Side-chain changes in a minibinder against an MmcQ/YjbR protein

The surface that this binder covers is a stretch of strands and loops, with the edge of a helix, on an MmcQ/YjbR family DNA-binding protein from Paracoccaceae. It is rich in positively charged lysines and arginines, with methionine, leucine and valine side chains among them. Every structure and every change in binding described here comes from prediction, not measurement.

The target sequence is: MTDPEELYERLATAFLARPRVSKGKMLASEALRIDGKSFAYLSEAGLVLKLPEPMAAGLVDEMRATPLEVGKRVMREWVVIPAADRDHWESLMSDAMDFVGERRKS

The starting binder, 89 residues long, is: GLSKVEYKDLLQYYAENVHFSLIAAEDGEKLKVSEEIRKELEEVRKHIPSEILDKVVELLKKKGKEKGNFADVDVDDVFDEVLKKFGLN

The predicted pose of the binder on its target:
Amino acid sequence: MTDPEELYERLATAFLARPRVSKGKMLASEALRIDGKSFAYLSEAGLVLKLPEPMAAGLVDEMRATPLEVGKRVMREWVVIPAADRDHWESLMSDAMDFVGERRKS
Amino acid sequence: GLSKVEYKDLLQYYAENVHFSLIAAEDGEKLKVSEEIRKELEEVRKHIPSEILDKVVELLKKKGKEKGNFADVDVDDVFDEVLKKFGLN
């Protein structure tokens, strides 16, 4: 199994090669962004992604993710995908990119 | 000057930090912001007009009031709305 940090770095490099994808600061981390909007970053707890609320909730219900917490609040569209599920990181990153990138940007 | 990409990166960084601060403050928590983050936010103020940054804060507060919870506000909607208002999209 590929080291999670090495896997993330390889995936991030591939996503950065796409048009409209960039990286930027997000607190103490660097996030992948589509049209300037953050959709993914790596944390100590796993890969953090912005996903549609039904998909995020489904992953949490299936015990495949935990919700991202900011202070005492739980974010509805942000989830943490643990390294144990890293075989699914690429497809979920693509889902996050598509979700965030499909928002109206005008 | 900044490229369009760099401008958007600074604006999104600012918007995300303000959003996090509002979420924490809603629970009566004082957001502890490192001196590094404070310096970075002051650097943003040197590159982005205060009118634009103030609009970000205004919209985040408006949407938080409408939703009754800052964690339910989507910072990306604020980001997109500000870009459109100022012709930066």

In the starting model, the binder's first helix runs from the target's strand residues K25, M26 and R33 to a target loop carrying V70 and R73. The binder's fourth helix and the loop before it present a row of aspartates to target K37, K50, R76 and R103. Each round makes replacements in the current lead, the best binder so far, and is judged against it.

What does D76S do in the binder's fourth helix? It is predicted to diminish binding greatly. The aspartate rests against target K37 and forms a salt bridge, a pairing of opposite charges, with target K50. Serine may be too small to engage these lysines, but the variant cannot be placed reliably on the target, so its contacts are unknown. The starting design stays in the lead.

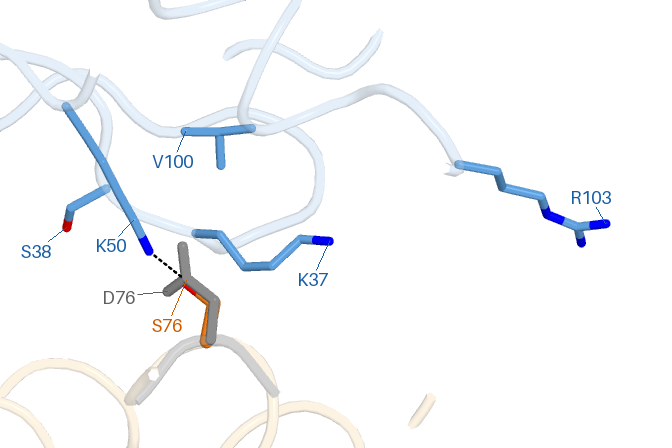
Binder replacement D76S is shown near target K37, S38 and K50, with the old side chain in gray, the new one in orange and the target's residues in blue. The close-ups each come from a single predicted structure, whose polar contacts are dashed; the discussion ignores those that don't recur across predictions.

How does D80Y fare, a turn farther along that helix? Computed binding goes down sharply, and the aspartate is kept. The tyrosine lies against target R104, but the salt bridge with target K37 is gone. An aromatic contact appears to be a poor exchange for that charge pair.

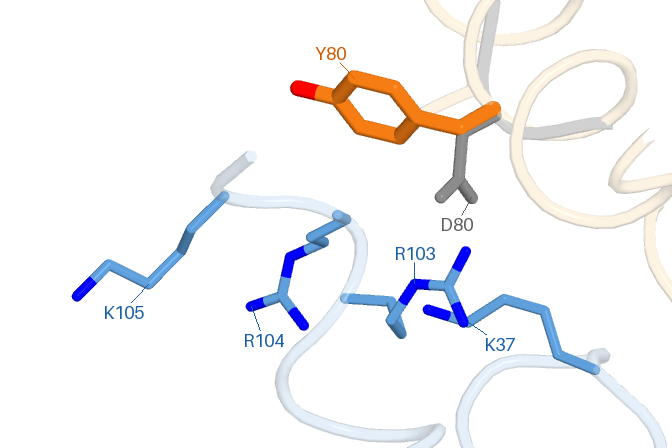
Binder replacement D80Y is shown with target K37, R103 and R104.

What follows from D9E and E26K, both in the first helix? The pair is strongly disfavored by the calculation and is set aside. The longer glutamate at binder position 9 keeps a backbone hydrogen bond to target R33 but loses the salt bridge. Binder E26 lies against target R73, whereas lysine only grazes it, perhaps because like charges repel. Binder Q12 gains a contact with target G36, evidently too little to compensate. Either replacement could be responsible.

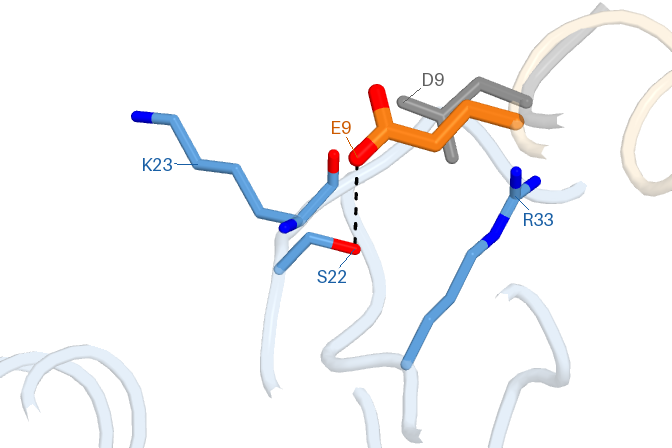
Binder replacement D9E appears beside target S22, K23 and R33.

What happens with D27N in the first helix and D76E in the fourth? Predicted affinity is much lower, so neither is retained. In the current lead, binder D27 pairs with target R73 and binder D76 with target K50. Asparagine removes the charge at one site, while glutamate lengthens the side chain at the other. No dependable model of the complex emerges to show which matters.

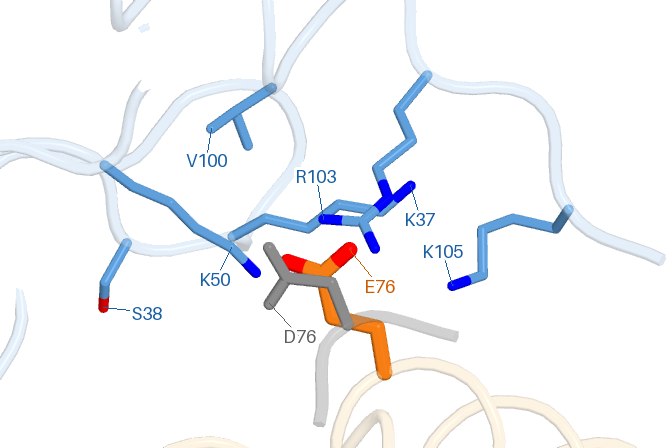
Binder replacement D76E is drawn among target K37, K50, V100 and R103.

How does the binder respond to E36A in its second helix, D72E in a loop and D80I in its fourth helix? Together they are predicted to impair binding severely, and the lead is unchanged. Alanine gives up only a faint contact with target K25, binder E72 preserves the salt bridge to target R76, and binder I37 newly meets target A28. Isoleucine at position 80, however, loses the bridge to target K37 and finds no lasting partner. That resembles D80Y and makes it the likeliest cause, though this round does not isolate it.

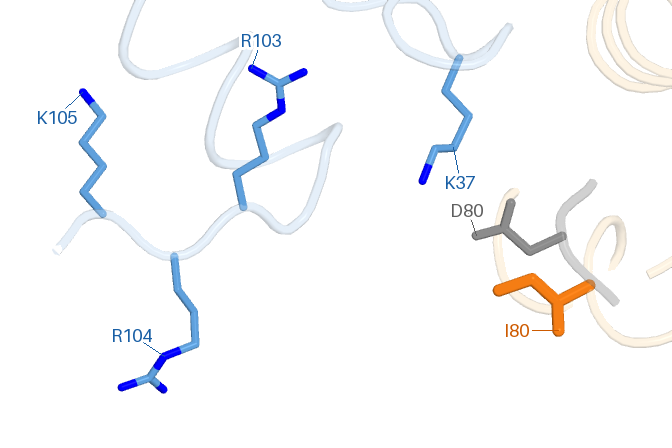
Binder replacement D80I is shown with target K37, R103 and R104.

What comes of combining D74V, D77N and F79A, in and just before the fourth helix? Computed binding falls a long way, and all three are dropped. The original aspartates pair with target K50 and R103, respectively, and the phenylalanine leans on target K37. The variant's position on the target is uncertain, but removing both charge and a broad nonpolar surface plausibly undermines this end of the interface.

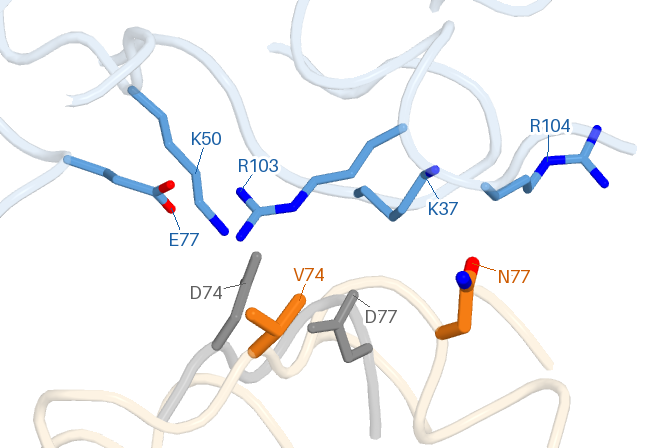
Binder replacements D74V and D77N appear with target K37, K50, E77 and R103.

What is the effect of Q12M in the first helix together with D76H in the fourth? They are predicted to boost binding greatly, and this variant becomes the current lead. Methionine keeps the glutamine's contact with target R33 and also reaches target K37; its flexible, nonpolar side chain may suit the hydrocarbon stems of those basic residues. Histidine gives up the salt bridge to target K50, but sits against target K37, K50 and V100 and forms a hydrogen bond to the backbone of target S38. This round alone cannot divide the credit.

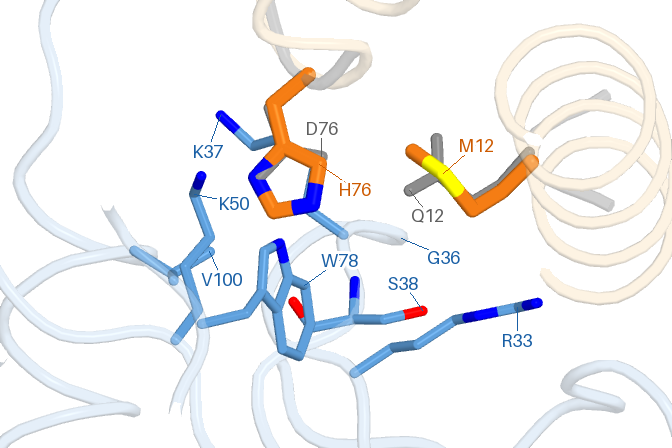
Binder replacements Q12M and D76H are shown with target R33, K37, S38, K50 and V100.

Where do D9Y and M12R in the first helix, with D80Q in the fourth, take the design? Predicted affinity is far lower, and the current lead stands. The replacements remove the acids that pair with target R33 and K37, and put a positive charge where the methionine touches those same residues. Repulsion is a reasonable guess, although the calculation settles on no trustworthy arrangement.

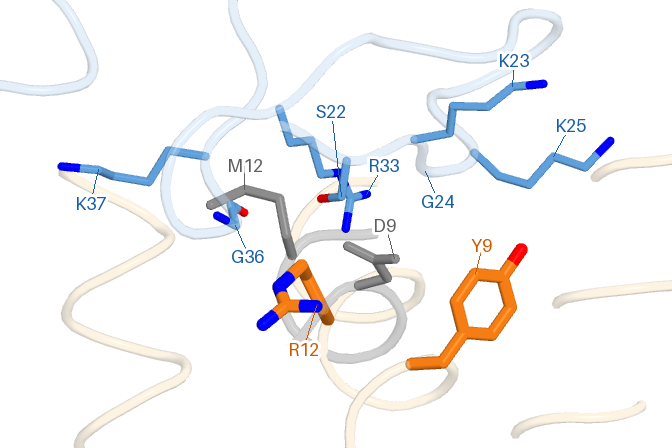
Binder replacements D9Y and M12R are drawn near target K23, R33, G36 and K37.

What does D80Q do by itself? It is heavily disfavored by the calculation, so D80 remains. Glutamine still lies against target K37 but cannot form the salt bridge. Since contact survives while the charge is lost, this suggests that the negative charge is what counts here, in agreement with the tyrosine and isoleucine variants.

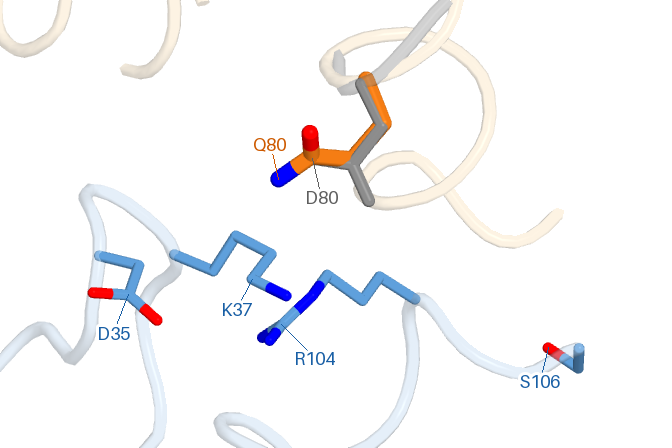
Binder replacement D80Q appears with target D35, K37 and R104.

And what of D77G, also in the fourth helix? Computed binding goes down, though less steeply, and the replacement is not kept. The aspartate's salt bridge with target R103 disappears, and glycine makes no stable contact in its place. Glycine also tends to loosen helices, which may add to the cost.

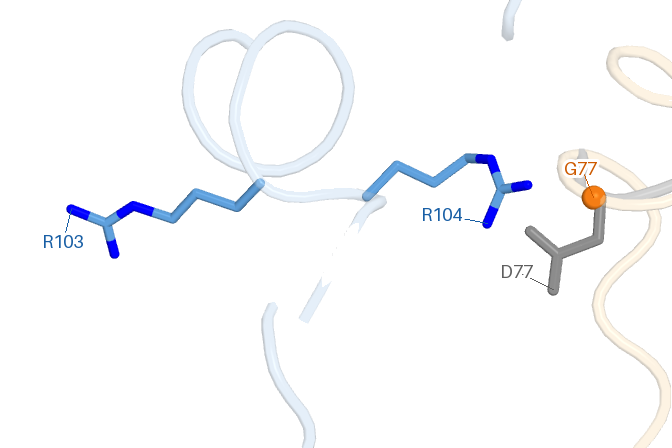
Binder replacement D77G is shown beside target R103 and R104.

How do E29A, in the loop after the first helix, and K84R, in the fourth helix, compare with the current lead? Predicted affinity is essentially unchanged, and neither is adopted. In this lead, binder E29 only brushes target K72, so alanine has little to lose. Binder K84 has no regular partner, and arginine just skims target S106. Both positions seem peripheral in this design.

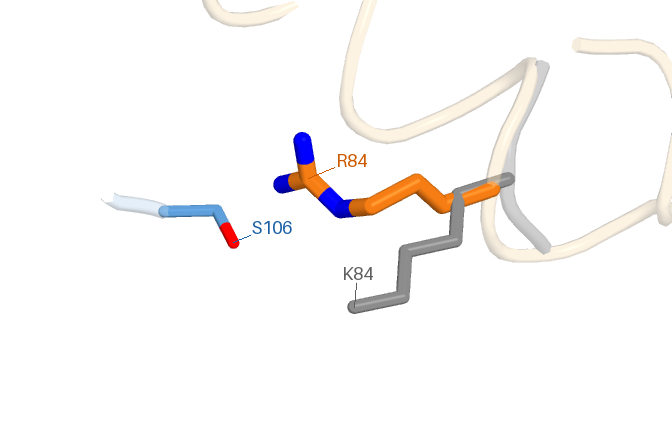
Binder replacement K84R is drawn with target S106.

What results from D9N and D27S in the first helix, joined by H76D in the fourth? Computed binding stays about level, so the current lead is retained. Asparagine trades the salt bridge with target R33 for hydrogen bonds to that residue and to the backbone of target K23. Serine keeps the contacts with target K72 but loses the bridge to target R73. Aspartate at position 76 restores the bridge to target K50 while giving up target S38 and V100. Elsewhere, binder E26 and D80 no longer press against target R73 and K37, respectively. These changes may each be small, or they may cancel.

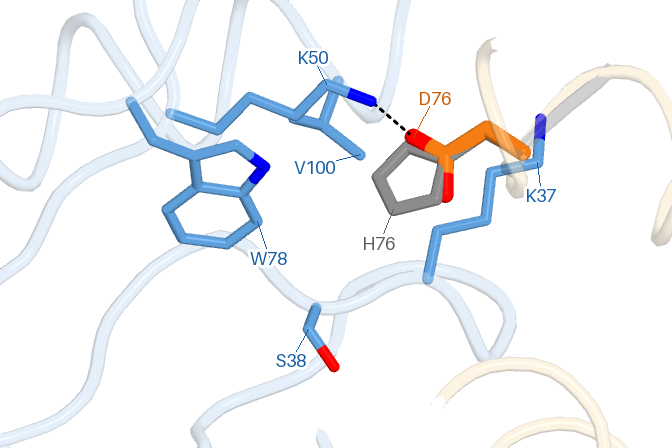
Binder replacement H76D appears among target K37, S38, K50 and V100.

How does the design fare with D9L in the first helix, D72G in a loop and H76Q in the fourth helix? The set is predicted to diminish binding greatly and is discarded. Leucine cannot reproduce the charge pairing with target R33, nor glycine that with target R76, and glutamine replaces the ring lying against target K37, K50 and V100. Without a reliable bound structure, the loss cannot be traced to any one of them.

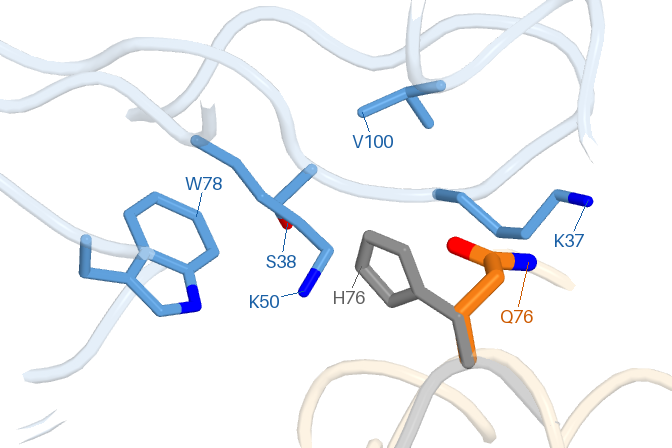
Binder replacement H76Q is shown with target K37, S38, K50 and V100, with the variant superimposed on the earlier design's pose.

What does M12H do on its own in the first helix? Predicted affinity drops steeply, and methionine stays. Histidine is more rigid and more polar, so it may fit poorly along target R33 and K37. That remains an inference, because the model does not establish where this variant sits.

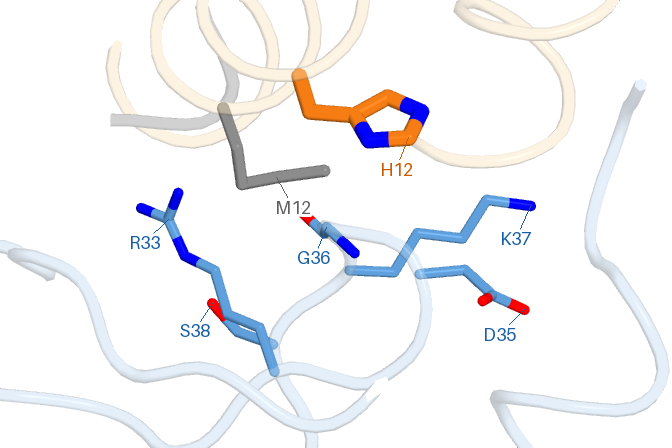
Binder replacement M12H is drawn near target R33, G36 and K37.

What happens when H76D is made alone? Computed binding hardly moves, and the current lead keeps its histidine. Aspartate loses the contacts with target V100 and the S38 backbone, but still touches target K37 and regains the salt bridge to target K50. The two side chains seem to be comparable ways of filling this site. Because this variant differs from the start only by Q12M, it also points to methionine as the source of the earlier large predicted gain.

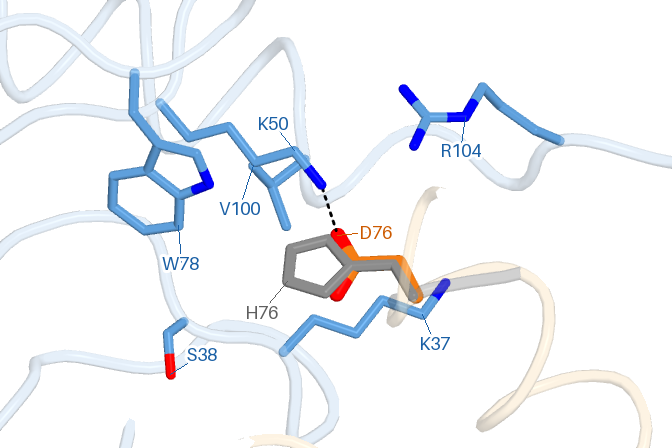
Binder replacement H76D is shown with target K37, S38, K50, W78 and V100.

What is the effect of A24Y, toward the end of the first helix? It is predicted to improve binding and is carried into the current lead. Alanine makes no sustained contact, whereas tyrosine reaches target V70 and G71 and forms a hydrogen bond to the G71 backbone. Binder E29 also gains a salt bridge with target K72, while binder Y13 loses contact with target M26. The larger side chain probably helps by covering loop surface that alanine cannot reach.

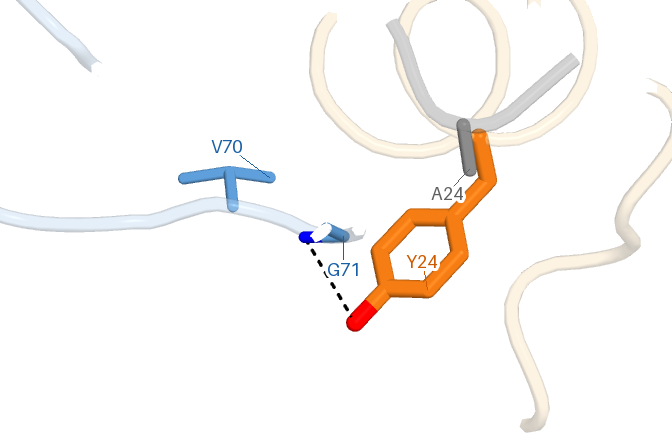
Binder replacement A24Y appears beside target V70 and G71.

What do D9N and N17F in the first helix do alongside H76D in the fourth? The combination is favored by the calculation, and all three replacements enter the current lead. Binder N17 scarcely reaches target L27, but phenylalanine settles against it, a natural pairing of nonpolar side chains. Binder Y13 gains contacts with target M26 and L27, including a hydrogen bond to the L27 backbone, while binder E26 leaves target R73. Binder N9 hydrogen-bonds to target R33 and the K23 backbone in place of the old salt bridge, and binder D76 again trades target S38 and V100 for a bridge to K50. Since D9N and H76D both appear in earlier neutral variants, N17F is the likeliest contributor, although it is never tested alone.

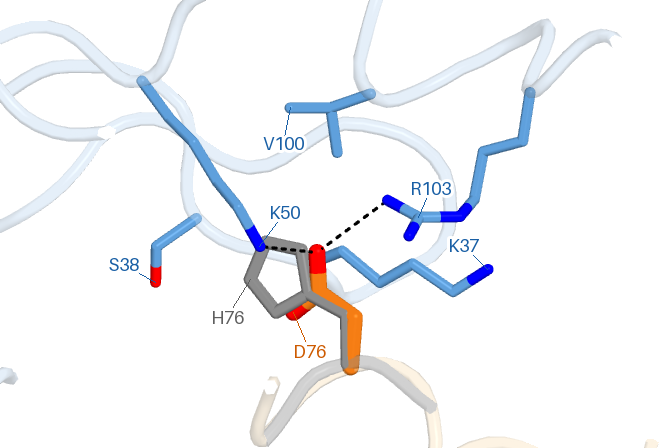
Binder replacement H76D is drawn with target K37, S38, K50, V100 and R103.

This last variant is the best overall, with far higher predicted affinity than the start and a confidently modelled interface. It carries D9N, Q12M, N17F and A24Y, with position 76 back at aspartate.

Its sequence is: GLSKVEYKNLLMYYAEFVHFSLIYAEDGEKLKVSEEIRKELEEVRKHIPSEILDKVVELLKKKGKEKGNFADVDVDDVFDEVLKKFGLN

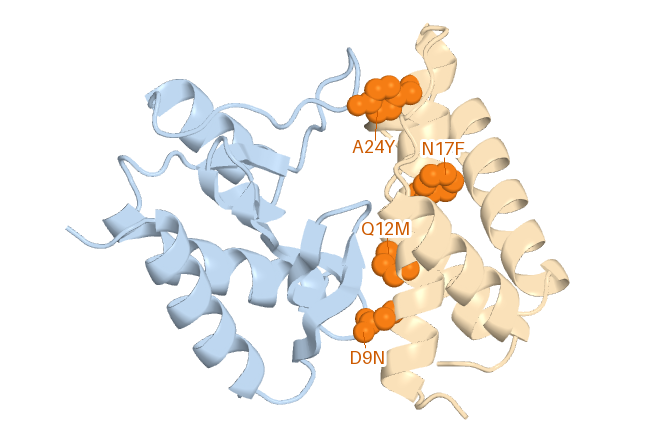
The whole final complex is shown with the target in pale blue, the binder in pale orange and the side chains that differ from the start as orange spheres.

Against this target, the predictions favor a binder with nonpolar contacts along its first helix and acids along its fourth. On the first helix, they favor methionine at position 12 against target R33 and K37, tyrosine at 24 against target V70 and G71, and probably phenylalanine at 17 against target L27. Binder Y13, E16, F20 and I23 also line this interface, though none is varied. Position 9 accommodates aspartate or asparagine, short polar side chains that can bond to target R33.

On the fourth helix, the predictions favor aspartate at 80 for target K37 and, less strongly, at 77 for target R103. Position 76 accepts aspartate or histidine, both of which engage target K37 and K50. The changes to avoid are an uncharged residue at 80, glycine at 77, serine at 76 and histidine at 12. Placing positive charge at binder positions 12 or 26, or stripping away the acids at 72 and 74 or the ring at 79, also accompanies much lower predicted affinity, though that evidence comes only from combined replacements.